# Fitting a nanobody to a helical patch on a Streptomyces protein

The site on this putative cell division protein from Streptomyces poses a mixed chemical problem. Its largely helical surface sets leucines, a cysteine and a proline among acidic and basic side chains, so a binder has to cover nonpolar surface while accommodating nearby charges. All structures and binding effects described here, however plausible, are computed rather than measured.

Target sequence: MIVVVSTAKRTFEMQLLLGPDDTVPVAGRFSYRSDRPYEVEVAFISRGHTVTTWVFARDLLLGGLCGEVGEGDVRVWPFRRPGEARRVHIELATVDSLCELSVRATELTAWLEQTAAIVAPGEEGRYLDLDDQLARLLTGKY

Starting nanobody: QVQLQESGGGLVQAGGSLRLSCAASGNSDLLYRMGWYRQAPGKEREFVAAINSDGITDYADSVKGRFTISRDNAKNTVYLQMNSLKPEDTAVYYCASFFGRYWGQGTQVTVSS

Structure prediction before any mutation:
Amino acid sequence: MIVVVSTAKRTFEMQLLLGPDDTVPVAGRFSYRSDRPYEVEVAFISRGHTVTTWVFARDLLLGGLCGEVGEGDVRVWPFRRPGEARRVHIELATVDSLCELSVRATELTAWLEQTAAIVAPGEEGRYLDLDDQLARLLTGKY
Amino acid sequence: QVQLQESGGGLVQAGGSLRLSCAASGNSDLLYRMGWYRQAPGKEREFVAAINSDGITDYADSVKGRFTISRDNAKNTVYLQMNSLKPEDTAVYYCASFFGRYWGQGTQVTVSS
């Protein structure tokens, strides 16, 4: 049986917060796959190569468009300064530090619609491969 | 929980106009983004248009310039003004919230040539 995996990938210019008015641009490549329908992968890229990669629930991004949500080491919330476009903020917690980045809400929303066209929210269970899920669990991966 | 109820579907000739309405109730976070999807017989559900509670809109390329989505936050009601209708627009139109996690029962739009 041939299994077709559908993907959506998009690279965003994100802003890494270094201080109250001090940000630097960072490229973030967001990836979604139908064979892992609950999660998104974000690769942070500098000078053409990946510096680090995070995997977390798509539901965090969906919920984070409208209010603060969090799970484990990831927190997501919307924010808008008066007169500016709405952004989505993502806080990533490591052992040693917190990292906060933001992306334009309109760009993230458009990409999330592409992911919803691949696997509709609420329909993720139709795309699970149980044997693959058990293998990932037994090897210590999600 | 979310309840969505569509109205305004019907039969119209090509080039005509139709206005759909969707009355919504439920958890306000789940109603932040509301919109319309459509499904023609034998085809997958297709995104049409969406609007966030802060007024940001999105449209599918196939309807851009012909359809206008709007929202009355006080009534929790979303409208889809469909102009310059084509036979290709024939489908069941579903009101939806939260990127399609919640759907209404659908309303038929039929465009005859």

Residues are numbered sequentially along each chain, not by an antibody scheme. In the starting design, which is the first lead, the binder's CDR1 lies against target Leu65, Cys66 and Arg86. CDR2 meets Arg86 and Thr106, and CDR3 spans the surface from Leu62 to Pro121. Binder Arg33, Tyr37 and Phe47 gather around target Glu113.

## Design 1: D58G

Introduced into the starting design, D58G produces a large loss in predicted binding. Binder Asp58, in CDR2, only grazes target Thr109, yet the glycine variant cannot be placed reliably on the target. So slight a contact does not explain the loss.

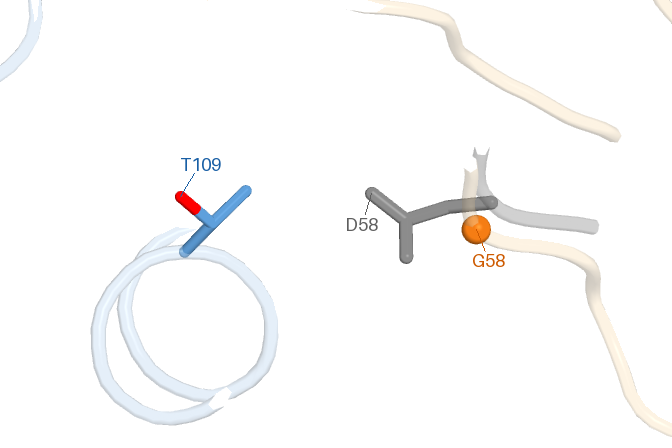
D58G beside target Thr109, with the old side chain gray, the new one orange and target residues blue. Throughout, dashed lines are the polar contacts of just the one model drawn; the text counts only contacts that most of the models share.

## Design 2: D54E

The D54E variant is one to drop, as it is predicted to bind far worse. Binder Asp54, in CDR2, forms a salt bridge with target Arg86. Glutamate keeps the charge but adds a methylene, and no dependable binding mode emerges. The pairing may need the shorter reach of aspartate.

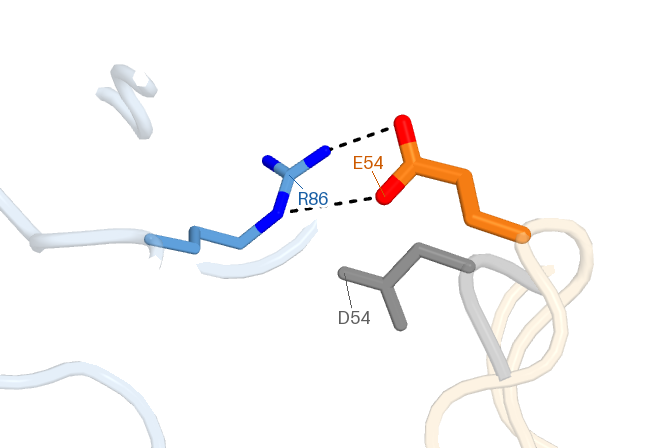
D54E next to target Arg86.

## Design 3: Y32W/D54A/R101Y

Y32W/D54A/R101Y merits a look because it severely impairs predicted binding. In the current lead, binder Tyr32 rests against target Leu65, Cys66 and Arg86, Asp54 pairs with Arg86, and CDR3's Arg101 pairs with Asp59 while touching Pro121. The variant enlarges the ring and removes both charges, leaving its position uncertain. No single substitution can be blamed.

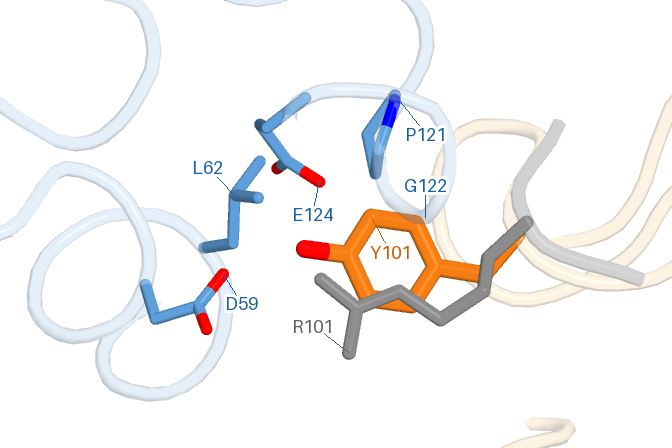
R101Y, laid onto the earlier design's pose, with target Asp59, Leu62, Pro121, Gly122 and Glu124.

## Design 4: D58T

With D58T in place, predicted binding falls steeply, and the complex is poorly defined. Threonine, unlike glycine, retains a polar side chain, but it fares badly too. Binder Asp58 hardly meets target Thr109, so its carboxylate may instead matter for the nanobody's own shape or overall charge.

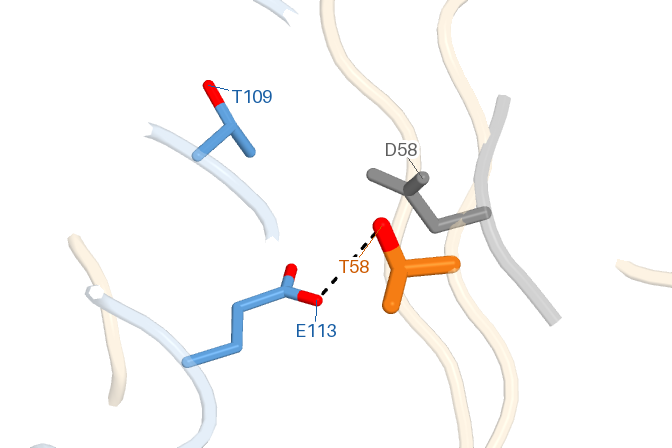
D58T near target Thr109 and Glu113.

## Design 5: Y32E/F98W/R101F

If Y32E/F98W/R101F were made, binding would be expected to suffer badly. The variant has no convincing placement. It puts a charge where binder Tyr32 covers target Leu65 and Cys66, enlarges CDR3's Phe98 against Leu62, and removes the Arg101 charge that pairs with Asp59. Any of these could contribute.

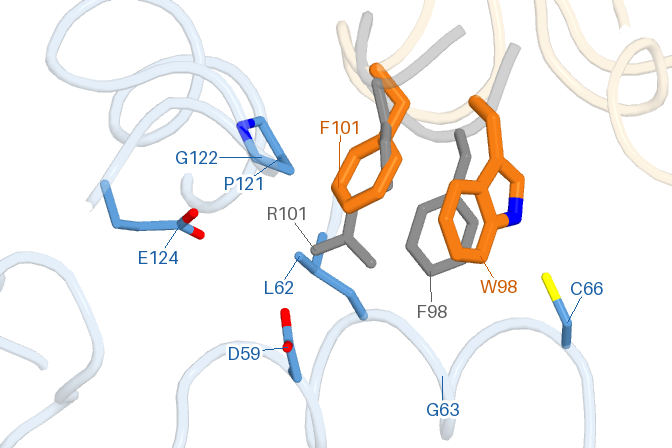
R101F and F98W among target Asp59, Leu62, Gly63, Cys66, Pro121, Gly122 and Glu124.

## Design 6: F98Y

Introduced into the current lead, F98Y produces a gain in predicted binding. Binder Tyr98 keeps the ring contact that phenylalanine makes with target Leu62 and adds a hydrogen bond to the backbone of Gly63. Glycine has no side chain to shield its backbone, which plausibly suits an approaching hydroxyl. Binder Arg33 stops packing against Glu113, although their salt bridge remains. This design becomes the current lead.

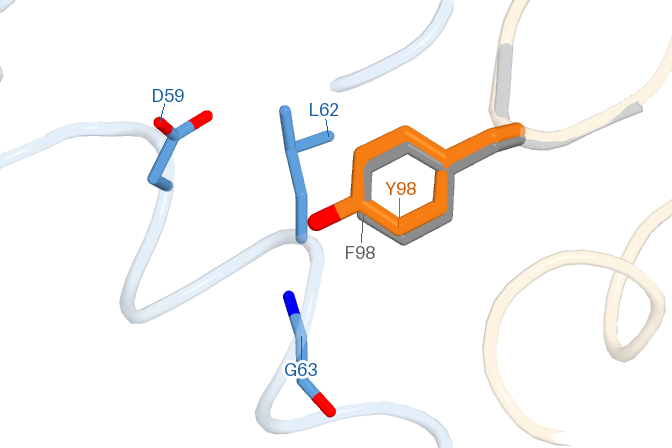
F98Y beside target Asp59, Leu62 and Gly63.

## Design 7: D29M/L31I/Y32F

The D29M/L31I/Y32F variant is a keeper, predicted to bind far better. All three substitutions lie in CDR1. Binder Asp29 touches only target Cys66, whereas Met29 extends across Gly63, Cys66 and Val69, a surface that should suit a flexible, nonpolar chain better than a carboxylate.

Binder Phe32 holds target Leu65 and Cys66 but gives up tyrosine's contact with Arg86. Position 31 has no persistent contact before or after, and binder Arg33 no longer rests on Thr109. The wider reach of Met29 is an attractive explanation, but the gain belongs to the set, which joins Tyr98 in the current lead.

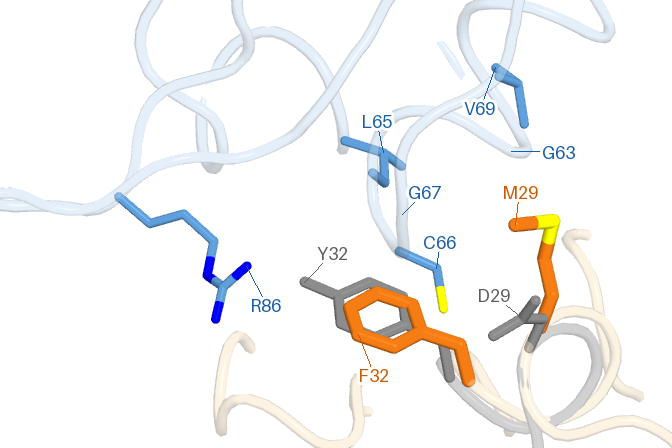
Y32F and D29M with target Gly63, Leu65, Cys66, Gly67, Val69 and Arg86.

## Design 8: D54K

D54K is instructive because it greatly weakens predicted binding. Binder Asp54 both lies against target Arg86 and forms a salt bridge with it. Lysine would bring like charges together, and the variant finds no reliable fit. Since glutamate also fares poorly, both charge and length probably matter.

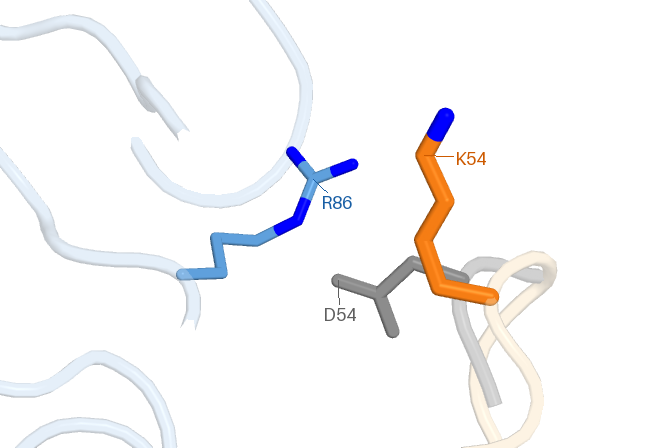
D54K, laid onto the earlier design's pose, beside target Arg86.

## Design 9: R101L

With R101L in place, modelled binding drops sharply. In the current lead, binder Arg101 lies along target Pro121 and Gly122, without its earlier salt bridge to Asp59. Leucine keeps only Pro121, and the nanobody shifts: its Met29 leaves Gly63 and Val69, and its Ile56 leaves Ala105. Arginine's long side chain may help set the angle of the whole binder.

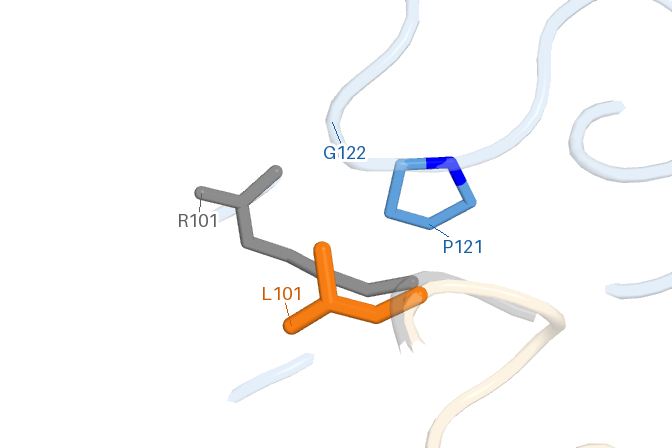
R101L against target Pro121 and Gly122.

## Design 10: M29D/F32Y/Y98F

Were M29D/F32Y/Y98F made, binding would be predicted to weaken greatly. These reversions restore the starting sequence apart from Ile31. Binder Asp29 reaches only target Cys66, giving up Gly63 and Val69, while the rings at 32 and 98 keep their partners. The result suggests that Ile31 cannot sustain the earlier gains alone.

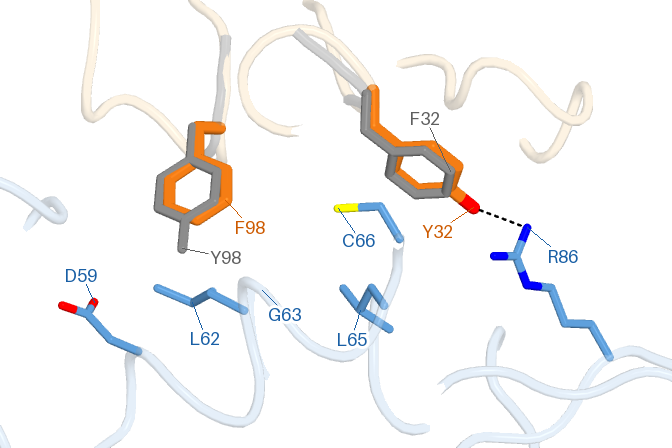
F32Y and Y98F with target Asp59, Leu62, Gly63, Leu65, Cys66 and Arg86.

## Design 11: G100S

Added to the current lead, G100S causes a large loss in computed binding. Glycine and serine at this CDR3 position both just brush target Ala120 and Pro121, but binder Met29 loses Gly63. The local contacts offer no explanation. Glycine may permit a loop conformation that serine strains.

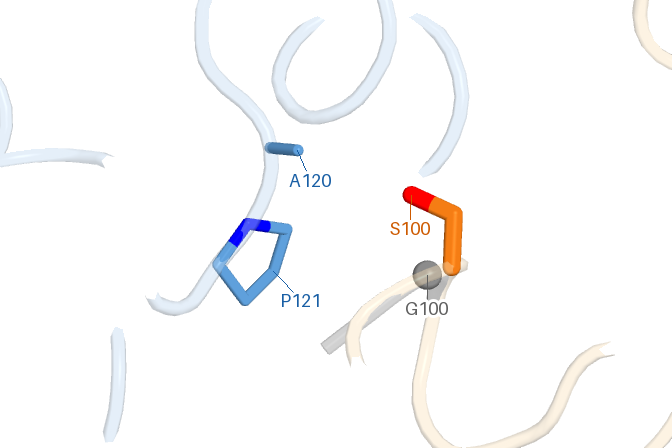
G100S near target Ala120 and Pro121.

## Design 12: S28W/M29I/F99I

The S28W/M29I/F99I variant is a discard, with far worse predicted binding and no trustworthy placement. Binder Phe99, in CDR3, nestles among target Leu62, Leu65, Thr109, Leu112, Glu113, Ala116 and Pro121, a space that isoleucine may underfill. Ile29 is also shorter than methionine, and Trp28 adds bulk where serine skims Cys66. Their effects cannot be separated.

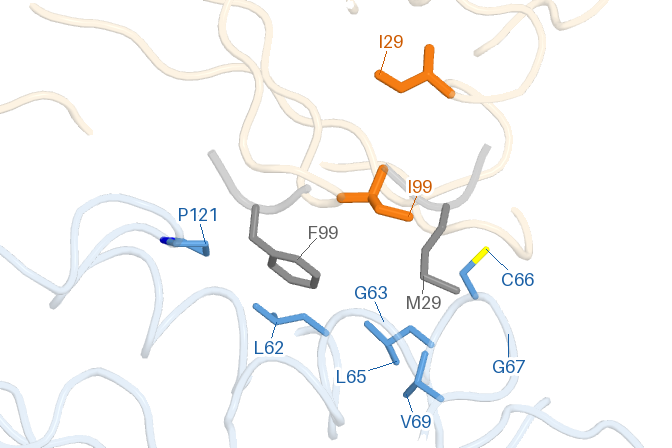
F99I and M29I, laid onto the earlier design's pose, with target Leu62, Gly63, Leu65, Cys66, Gly67, Val69 and Pro121.

## Design 13: I56L/F99G/R101V

I56L/F99G/R101V deserves attention because it strongly impairs modelled binding. Glycine removes the binder's Phe99 ring from its pocket, valine shortens the side chain facing target Pro121 and Gly122, and leucine reshapes the CDR2 residue that meets Ala105 and Thr106. The binding mode becomes uncertain. An empty pocket is a plausible cause, but is not tested alone.

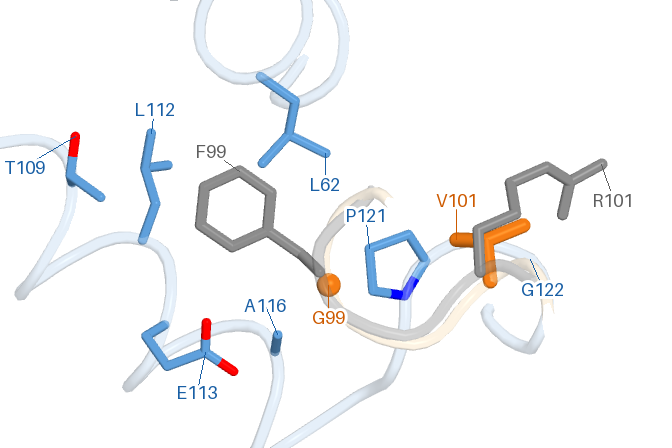
F99G and R101V, laid onto the earlier design's pose, with target Leu62, Thr109, Leu112, Glu113, Ala116, Pro121 and Gly122.

## Design 14: M29D/Y98L/R101Y

With M29D/Y98L/R101Y in place, predicted binding declines severely, and no clear arrangement emerges. The binder regains a charge facing target Cys66, loses its aromatic ring at Leu62, and swaps arginine for a rigid ring beside Pro121. Changing these separate footholds together obscures the cost of each.

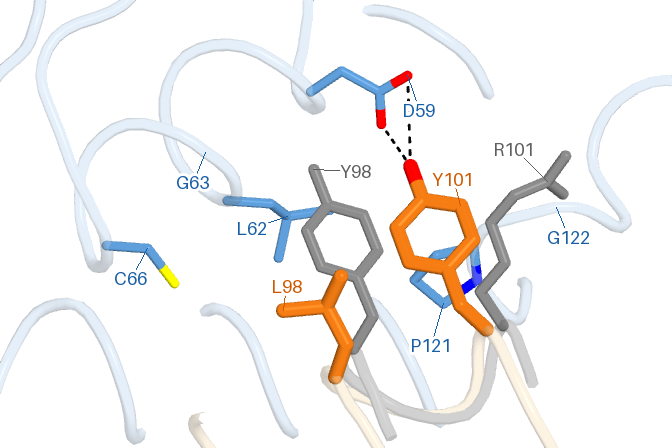
R101Y and Y98L among target Asp59, Leu62, Gly63, Cys66, Pro121 and Gly122.

## Design 15: D58M/F99T/R101V

If D58M/F99T/R101V were made, binding would be expected to be heavily compromised. The variant cannot be positioned with confidence. Threonine is small and polar for the leucine-lined pocket of binder Phe99, and valine lacks the reach of Arg101. Methionine replaces Asp58, which only skirts target Thr109 and Ala110 but has already proved sensitive. Each could play a part.

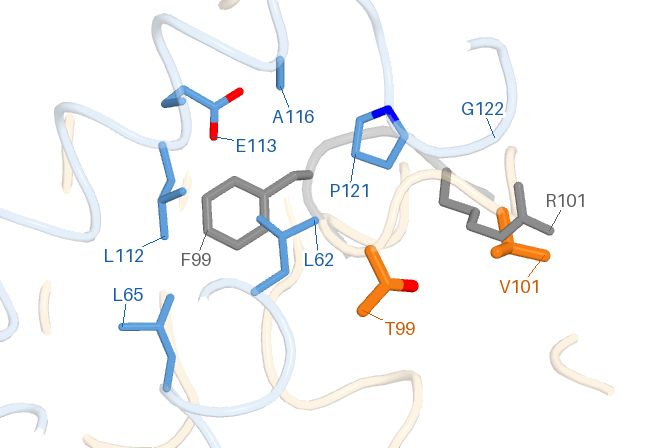
F99T and R101V, laid onto the earlier design's pose, with target Leu62, Leu65, Leu112, Glu113, Ala116, Pro121 and Gly122.

## Design 16: Y98F

Introduced into the current lead, Y98F produces a loss in predicted binding. Either ring at binder position 98 contacts target Leu62, and the hydrogen bond to Gly63 seen in Design 6 is not evident in the current lead. The hydroxyl is thus favored in both backgrounds, though the contacts do not explain its benefit here.

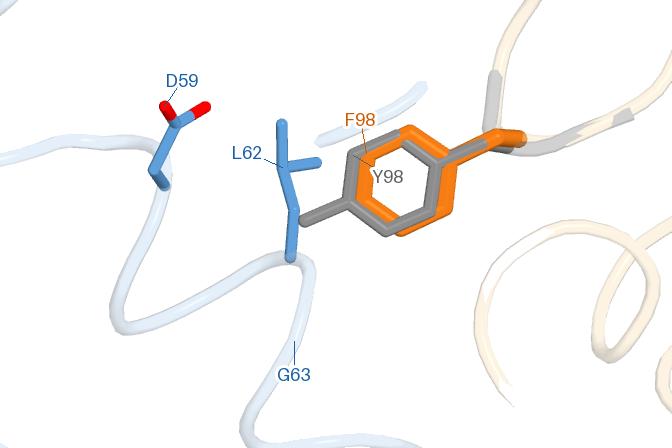
Y98F beside target Asp59, Leu62 and Gly63.

## Design 17: F99W

The F99W variant is another to set aside, predicted to bind far worse. Binder Trp99 keeps most of phenylalanine's partners but loses target Thr109, and binder Met29 loses Val69. The larger ring may sit differently in the pocket and disturb packing further away.

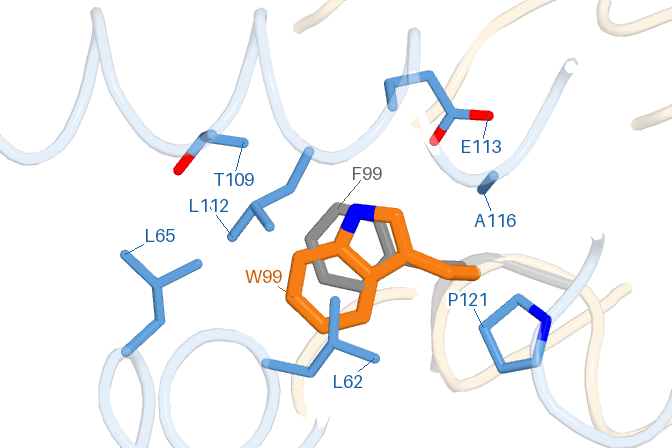
F99W among target Leu62, Leu65, Thr109, Leu112, Glu113, Ala116 and Pro121.

## The final design

The best overall is Design 7, which carries D29M/L31I/Y32F/F98Y. It is predicted to bind far better than the starting nanobody, and its interface is modelled with confidence.

Final sequence: QVQLQESGGGLVQAGGSLRLSCAASGNSMLIFRMGWYRQAPGKEREFVAAINSDGITDYADSVKGRFTISRDNAKNTVYLQMNSLKPEDTAVYYCASYFGRYWGQGTQVTVSS

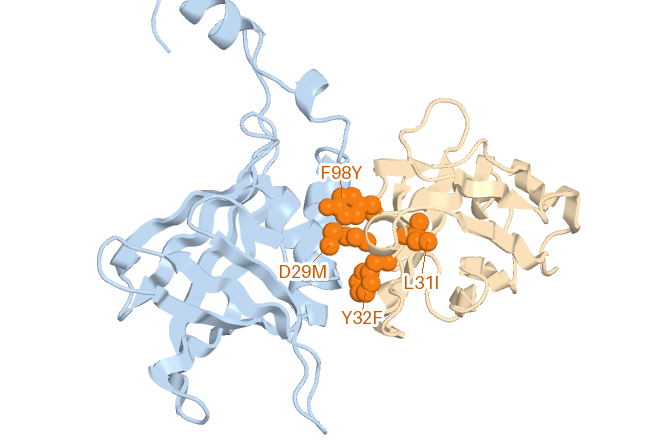
The final complex, with the target pale blue, the binder pale orange and side chains that differ from the start as orange spheres.

## What this target wants from a binder

The predictions favor a nonpolar center built on binder Phe99, in the pocket lined by target Leu62, Leu65, Leu112, Ala116 and Pro121. Tryptophan is disfavored there, as is every combination containing a smaller residue. Beside it, tyrosine is preferred to phenylalanine at binder position 98, against target Leu62. Met29 and Phe32, favored as a set with Ile31, extend the nonpolar cover over target Gly63, Leu65, Cys66 and Val69.

Around this center, the models favor a short acid at binder position 54 for target Arg86, and the long Arg101 along Pro121 and Gly122. Binder Arg33 forms a salt bridge with target Glu113, Tyr37 hydrogen-bonds to it and Phe47 rests against it, though none of these is varied. Binder Ile56 covers Ala105 and Thr106 and is never changed alone.

The predictions argue against lengthening or reversing the charge of binder Asp54, shortening Arg101 to leucine, or resizing Phe99. They also favor leaving binder Asp58 and Gly100 as they are: both make little contact with the target, yet every tested replacement carries a large predicted cost.